Residue replacements in a minibinder against a phage glutaredoxin

The target was a protein of the GrxC group (glutaredoxin and related proteins) from an uncultured Caudovirales phage.

Target sequence: MTYTIYGRSGCQPCQQAKALLESKGEEFKYMDVLDLPKEELGDFLSKGFKTVPQIFWEETHIGGLDALKQRINKEI

Starting binder: SFFKKFKKKLLAKKKKGPATRKELKEVIMEIVDELEEAIEEIKKGKGGGDDDDEVEEILDAAMEIVQDIIEEAKKKAKN

Modelled complex:
């Protein structure tokens, strides 16, 4: 089971999300939005997010960096 | 400026007032095309490390305008 981070190059909150998951030993995939095929980029934009990063647990949308922090802090 | 011209193009697409899922998809894919063209132009200019800043501004504008389009379409659907 894995996290997926949608982000972009040069995004500091995206790097913070990566560092947080790494510090907890969690497995994740990192998707640069601007490297997505056009159809997948269109699908991402159609979700109406205003910011990156956007983080998923499997297929469930968690939210951004703050949502990830809250999720991780609730786990022992 | 290049960024202001890009933003003006996207705002014109917002003015079309897409309301249906088909209209939304068509406008979003037009914005994707404009976004990829803008990124190519930035890379062609071979700016130093500032290319990432320009790409960030372009992406942020596209996401904000798409979100606005979606919210306006939701309001129309509720009528």
């Amino acid at each position: 089971m894995t996290y997926t981070i949608y982000g972009r190059s040069g995004c500091q909150p995206c790097q913070q999300a990566k560092a947080l998951l790494e510090s907890k030993g969690e497995e994740f995939k990192y998707m640069d939005v601007l490297d997505l095929p056009k159809e997948e980029l269109g699908d991402f934009l159609s979700k109406g997010f205003k910011t990156v990063p956007q983080i998923f647990w499997e297929e469930t949308h968690i939210g951004g960096l703050d949502a990830l922090k809250q999720r991780i802090n609730k786990e022992i | 400026s290049f960024f202001k011209k890009f933003k003006k193009k996207l705002l014109a697409k917002k003015k079309k007032g897409p309301a249906t899922r088909k209209e939304l998809k068509e406008v979003i894919m037009e914005i994707v095309d404009e976004l990829e063209e803008a990124i190519e132009e930035i890379k062609k200019g071979k700016g130093g490390g500032d290319d990432d800043d320009e790409v960030e501004e372009i992406l942020d504008a596209a996401m904000e305008i798409v979100q606005d389009i979606i919210e306006e379409a939701k309001k129309k659907a509720k009528n």

Every structure and binding outcome here was a computational prediction, and nothing was measured at the bench.

The first design changed binder Ile28 to Val, Asp52 to Ile and Glu56 to Tyr. Ile28 had rested on target Gly42 and Ser46, Asp52 had grazed Ser9, and Glu56 had formed a salt bridge with Arg8. The takeaway was that predicted binding held about steady. Val28 kept only Gly42, Ile52 had no lasting contact, and Tyr56 traded the bridge for backbone hydrogen bonds to target Ser9 and Gly10, so gains and losses may have cancelled. Only improvements were carried forward, and the starting binder remained the baseline.

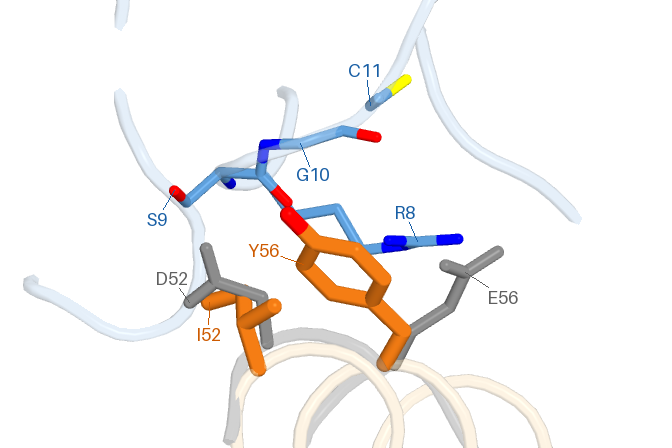
Binder Glu56 to Tyr and Asp52 to Ile, old side chains gray and new ones orange, with target Arg8, Ser9 and Gly10 in blue. Throughout, dashed lines are the polar contacts of just the one model drawn; only those that persist from model to model count as bonds in the text.

Next came binder Ile28 to Gln, at the contact with target Gly42 and Ser46, and Gln67 to Glu, against target Gly48 and Lys50. Relative to the baseline, the pair greatly weakened the predicted association. No reliable complex emerged, though one possible cost was burying a polar amide where isoleucine had covered the target's helix.

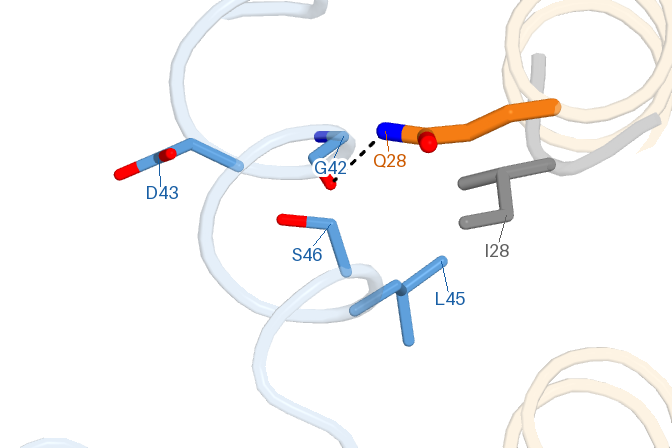
Binder Ile28 to Gln, with target Gly42 and Ser46.

Another design combined binder Met29 to Glu, Glu36 to Trp and Glu56 to Lys. Met29 had touched target Lys38, while the glutamates had paired with Lys38 and Arg8, respectively. This form was predicted to grip about as tightly as the baseline. Glu29 lost contact, Trp36 lay against target Pro37 and Lys38, and Lys56 brought a like charge near Arg8. New packing and a bridge from binder Lys43 to target Asp35 perhaps offset the losses.

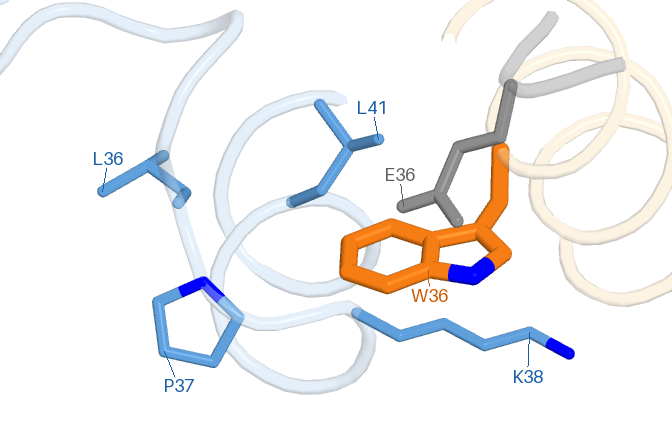
Binder Glu36 to Trp, with target Pro37 and Lys38.

Then binder Lys25 went to Ile, Val32 to Phe and Leu59 to Gln. On the target, Lys25 had brushed Glu39, Val32 had sat against Lys38 and Leu41, and Leu59 against Arg8 and Leu34. Versus the baseline, this design was predicted to bind worse. The binder had shifted, with Ile25 on target Ser23, Lys24 and Ile76, Phe32 on Gln16, Ala19 and Leu20, and Gln59 on Gln12. The original site may have tolerated neither the bulky ring nor the polar glutamine.

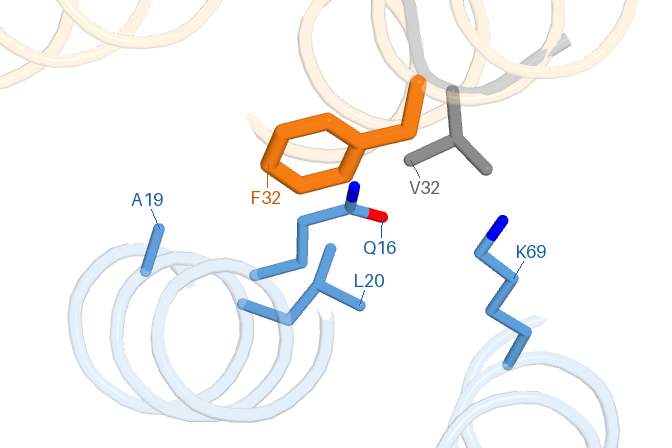
Binder Val32 to Phe near target Gln16, Ala19 and Leu20, with the old binder overlaid on the new pose.

The following design changed binder Val32 to Trp and Ile39 to Phe. The valine had met target Lys38 and Leu41, and the isoleucine target Leu34. The upshot was that predicted binding deteriorated sharply. The binder could not be placed with confidence, plausibly because two aromatic rings demanded more room than the facing surfaces allowed.

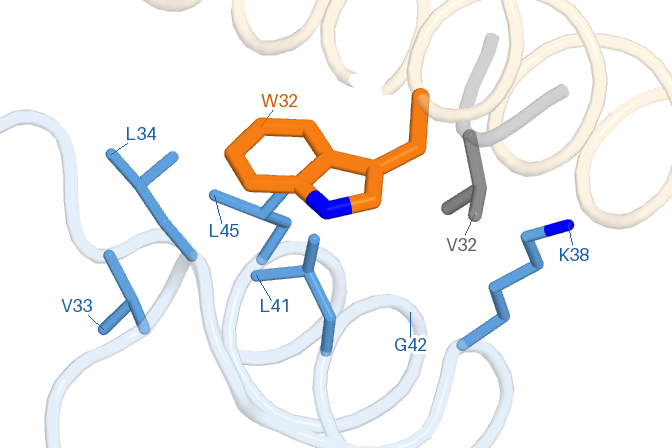
Binder Val32 to Trp, with target Lys38, Leu41 and Leu45.

Binder Val32 to Leu was tried with Glu36 to Ala and Leu59 to Arg. Val32 and Glu36 had both engaged target Lys38, and Leu59 had lain against target Arg8 and Leu34. Compared with the baseline, the modelled association was far weaker. There was no dependable structure to inspect, but an arginine facing target Arg8 could have introduced repulsion while removing hydrophobic packing.

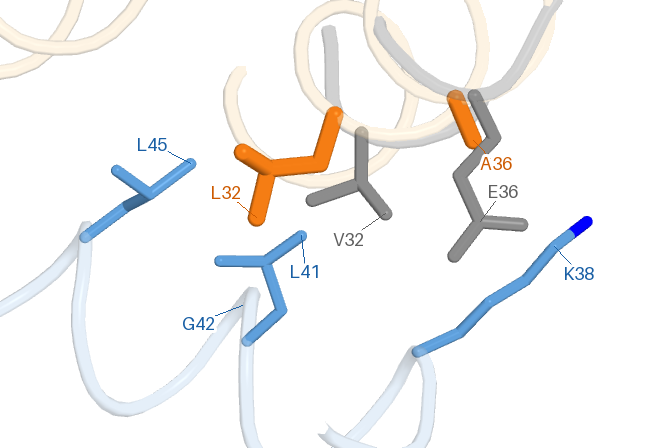
Binder Val32 to Leu and Glu36 to Ala, overlaid on the earlier pose, with target Lys38 and Leu41.

The next replacements were binder Ile28 to Ser and Met63 to Val. Ile28 had covered target Gly42 and Ser46, and Met63 had stretched along the target loop of Phe49, Lys50, Thr51 and Val52. This form was expected to grip far less tightly than the baseline. Its placement was uncertain. Both side chains were shorter, and probably left surfaces uncovered that the originals had reached.

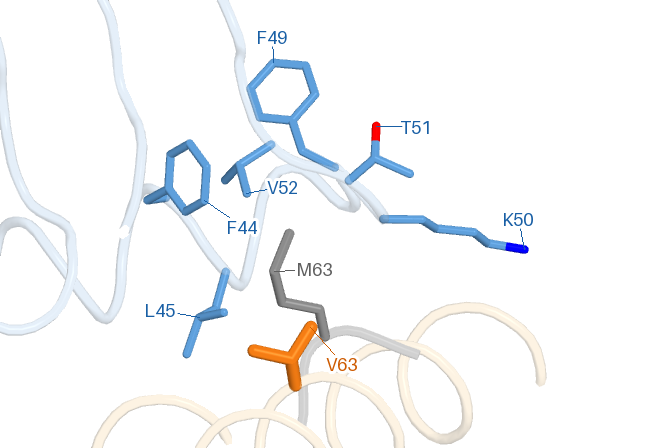
Binder Met63 to Val, with target Phe44 and Phe49 through Val52.

A related design took binder Met63 to Ile, at that same loop, and Ile70 to Gln, at the contact with target Ser46. Against the baseline, it was computed to bind worse. Gln70 hydrogen bonded to the Ser46 backbone, but Ile63 reached only target Lys50, and binder Glu36 lost its bridge. A branched side chain seemed unable to follow the loop as flexible methionine had.

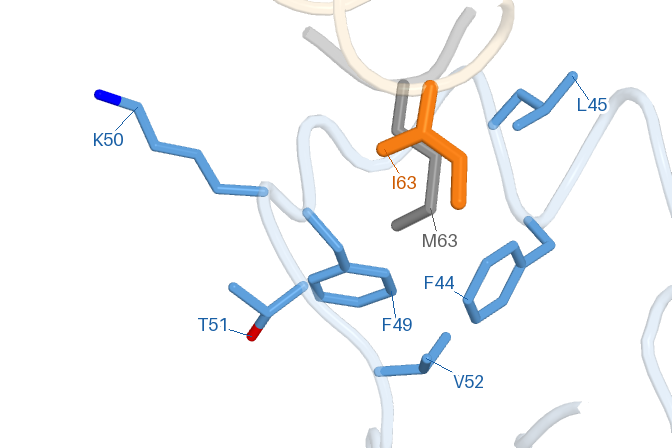
Binder Met63 to Ile, with target Phe49 through Val52.

Then came binder Lys25 to Glu, Met29 to Leu and Val32 to Ala. Lys25 had skimmed target Glu39, and the other two had leaned on target Lys38, with Val32 also meeting Leu41. The takeaway here was that predicted binding deteriorated. Glu25 made no stable contact, Leu29 only grazed target Gly42, and Ala32 kept just Leu41. Thinner packing, and an acid placed near an acidic part of the target, were both plausible causes.

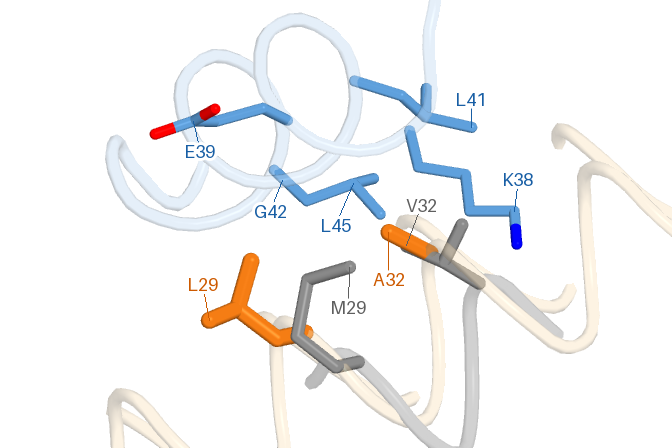
Binder Val32 to Ala and Met29 to Leu, with target Lys38, Leu41 and Gly42.

Another design changed binder Phe3 to Leu, Glu56 to Ala and Ile70 to Thr. Phe3 had no regular partner, Glu56 had bridged to target Arg8, and Ile70 had met target Ser46. Relative to the baseline, the predicted association was essentially unaltered. Leu3 stayed out of contact, Ala56 still lay against Arg8, and Thr70 scarcely reached Ser46. The Arg8 salt bridge thus looked dispensable.

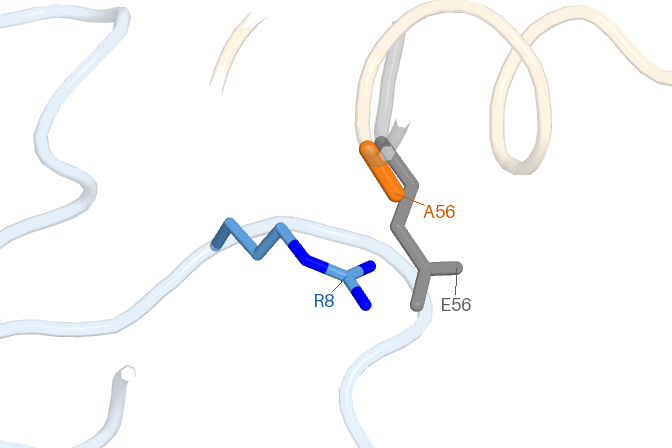
Binder Glu56 to Ala, with target Arg8.

Binder Ile28 to Arg followed, with Leu35 to Ile and Ile39 to Leu. Ile28 had sat on target Gly42 and Ser46, Leu35 had brushed Leu34 and Leu41, and Ile39 had rested on Leu34. This form was modelled as gripping much less tightly than the baseline. No trustworthy arrangement resulted. A long, charged side chain at position 28 was a natural suspect, although the subtler replacements could have contributed.

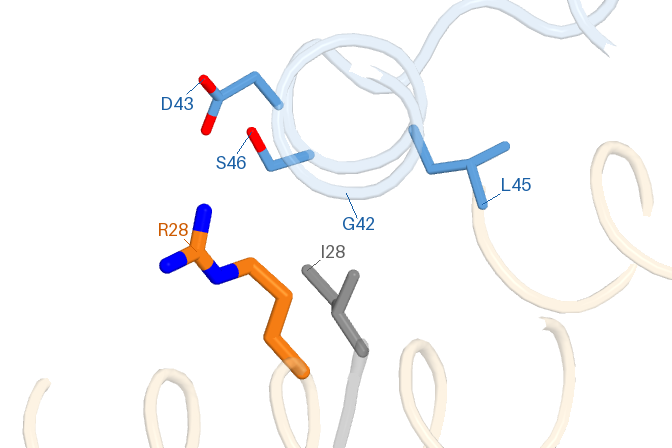
Binder Ile28 to Arg, with target Gly42, Asp43 and Ser46.

The next design paired binder Lys25 to Arg with Ile39 to Val. The lysine had only grazed target Glu39, and the isoleucine had contacted target Leu34. Versus the baseline, it was predicted to bind better, and both replacements were carried forward. Arg25 hydrogen bonded to the Glu39 backbone and formed a salt bridge with target Asp43, while Val39 hardly reached Leu34. Arginine's broad guanidinium group can serve several partners at once, which may explain the gain, though neither replacement was tested alone.

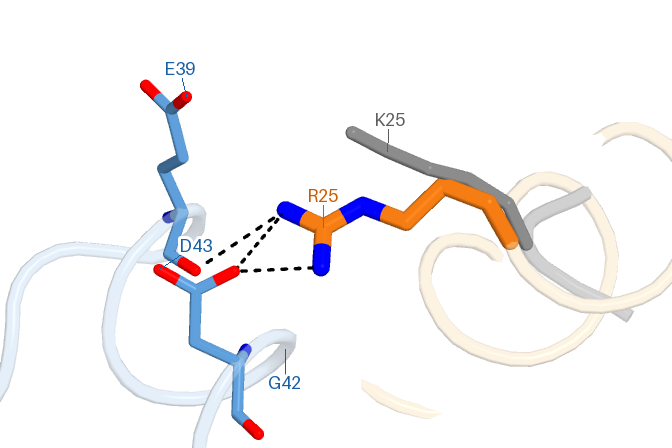
Binder Lys25 to Arg, with target Glu39, Gly42 and Asp43.

On that new baseline, binder Lys13 went to Ile, Val27 to Arg and Asp52 to Glu. None had been in steady contact with the target. The message was that predicted binding stayed about level. Ile13 and Arg27 found no partner and Glu52 merely brushed target Gly10, so the interface probably felt little difference.

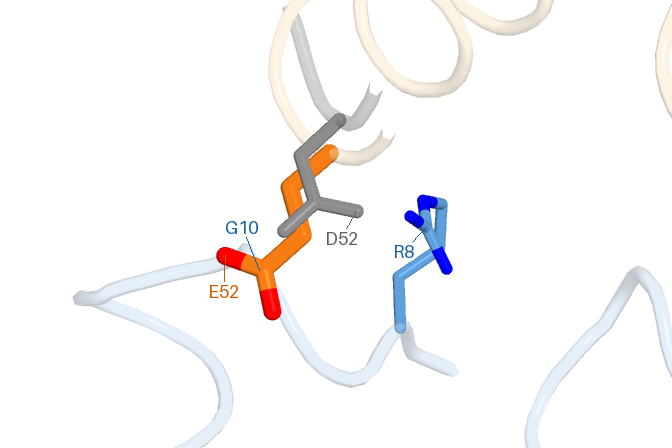
Binder Asp52 to Glu, with target Arg8 and Gly10.

Then binder Ile28 went to Leu, Leu35 to Phe and Glu36 to Trp. Their target partners had been Gly42 and Ser46 for the first, Leu34 for the second and Lys38 for the third. Relative to the baseline, these replacements severely weakened the computed association. No convincing complex was found. Since Trp36 had been tolerated earlier, suspicion fell on the altered shape at 28, the ring at 35, or their combined crowding with tryptophan.

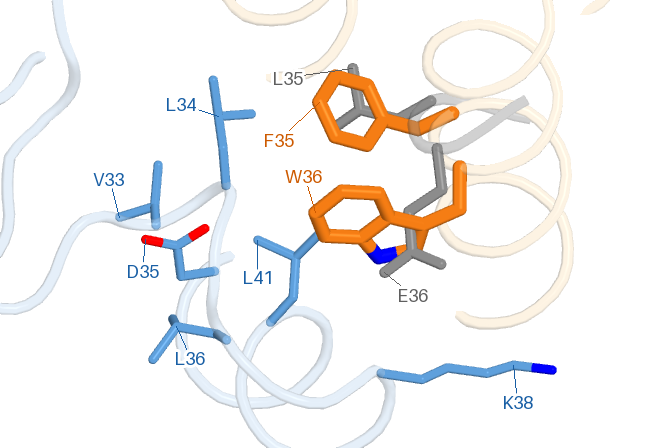
Binder Glu36 to Trp and Leu35 to Phe, with target Leu34, Lys38 and Leu41.

Another design changed binder Glu36 to Ile, Glu56 to Ala and Gln67 to Ala. The glutamates had bridged to target Lys38 and Arg8, and Gln67 had lain against target Gly48 and Lys50. This form was predicted to grip more tightly, and it became the baseline. Ile36 lightly touched target Leu34, Lys38 and Leu41, both alanines packed against their predecessors' partners, and binder Asp52 gained a hydrogen bond to target Ser9. Long polar side chains are costly to immobilize and strip of water, so shedding them may have outweighed the lost bridges. The credit belonged to the set.

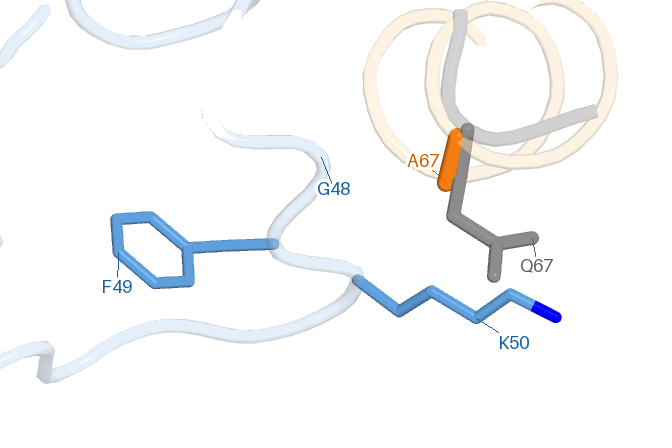
Binder Gln67 to Ala, with target Gly48, Phe49 and Lys50.

From there, binder Ile36 went to Tyr, Ala67 to Gln and Ile70 to Thr. Ile36 had skimmed target Leu34, Lys38 and Leu41, Ala67 had met Gly48 and Lys50, and Ile70 had met Ser46. Against the baseline, this design was expected to bind worse. Tyr36 packed more fully and hydrogen bonded to the backbone of target Val33 and Leu36, but Gln67 kept only Lys50, Thr70 lost contact, and binder Met63 left target Phe44. Loosening along the binder's third helix apparently cost more than the new bonds returned.

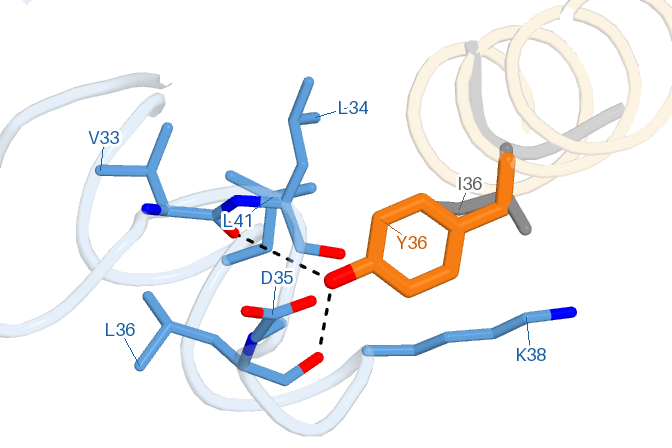
Binder Ile36 to Tyr, with target Val33, Leu34, Leu36 and Lys38.

Binder Gly45 to Gln and Asp50 to Ser altered the second helix and the loop after it, where neither residue had held a target contact. The takeaway was that predicted binding held roughly steady. The new side chains also found no partner, presumably because they lay outside the interface.

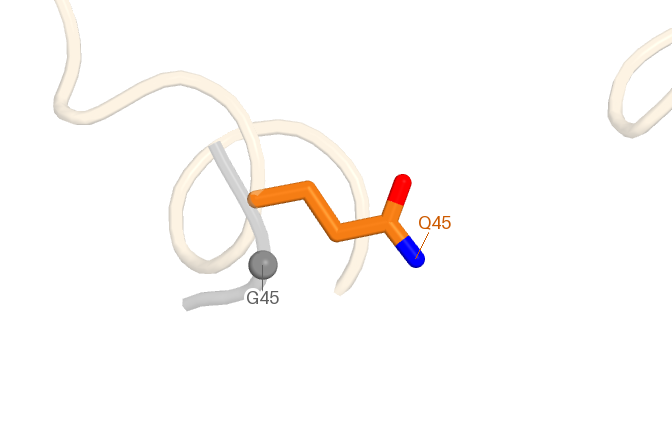
Binder Gly45 to Gln, with no target residue near enough to draw.

Binder Ile28 to Asn came with Met29 to Lys. Ile28 had covered target Gly42 and Ser46, and Met29 target Lys38 and Glu39. Relative to the baseline, the pair weakened the predicted association. Asn28 hydrogen bonded to the Gly42 backbone but left Ser46, Lys29 had no stable partner, and binder Arg25 lost its bonds to target Glu39 and Asp43. The original hydrophobic pair may have helped hold that arginine in place.

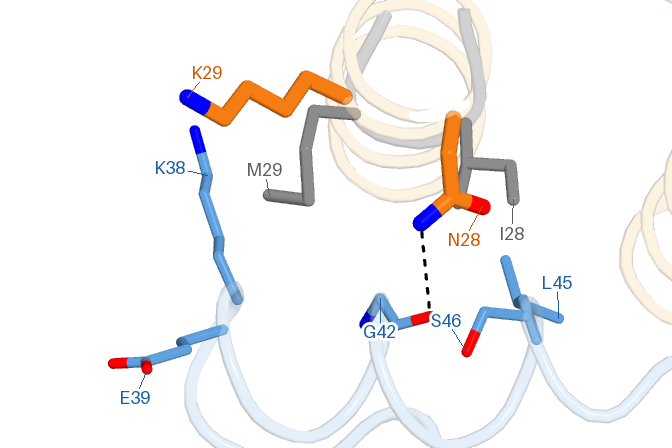
Binder Ile28 to Asn and Met29 to Lys, with target Lys38, Glu39, Gly42 and Ser46.

The best design overall therefore carried Lys25 to Arg, Glu36 to Ile, Ile39 to Val, Glu56 to Ala and Gln67 to Ala. It was predicted to bind far better than the starting binder, with a confidently modelled interface.

Final binder: SFFKKFKKKLLAKKKKGPATRKELREVIMEIVDELIEAVEEIKKGKGGGDDDDEVAEILDAAMEIVADIIEEAKKKAKN

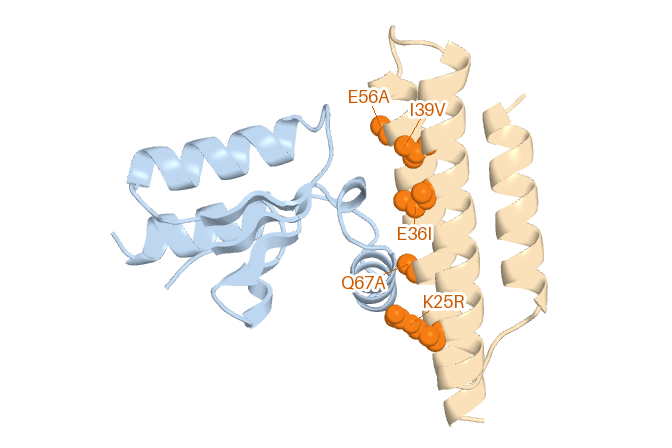
The final complex, with the target pale blue, the binder pale orange and side chains that differ from the start as orange spheres.

So what did this target want? The predictions favored closely fitted hydrophobic side chains on two binder helices. On one, Ile28 covered target Gly42 and Ser46, Met29 and Val32 met target Lys38, and Leu35 and Val39 met target Leu34. On the other, Leu59 lay against target Arg8 and Val33, flexible Met63 reached target Phe44 and the loop from Phe49 to Val52, and Val66 and Ile70 covered target Leu45 and Ser46.

Around that core, the predictions favored arginine at binder position 25, facing target Glu39 and Asp43, and the combination of isoleucine at 36 with alanines at 56 and 67. Binder Asp33 and Asp68 supplied salt bridges to target Lys38 and Lys50. They disfavored designs with polar residues at binder positions 28 or 59, a larger or smaller residue at 32, branching at 63, or aromatic rings at 35 or 39, although each of those replacements came with others. Extra hydrogen bonds did not improve predicted binding in designs that also gave up packing at Ile28 or Met63.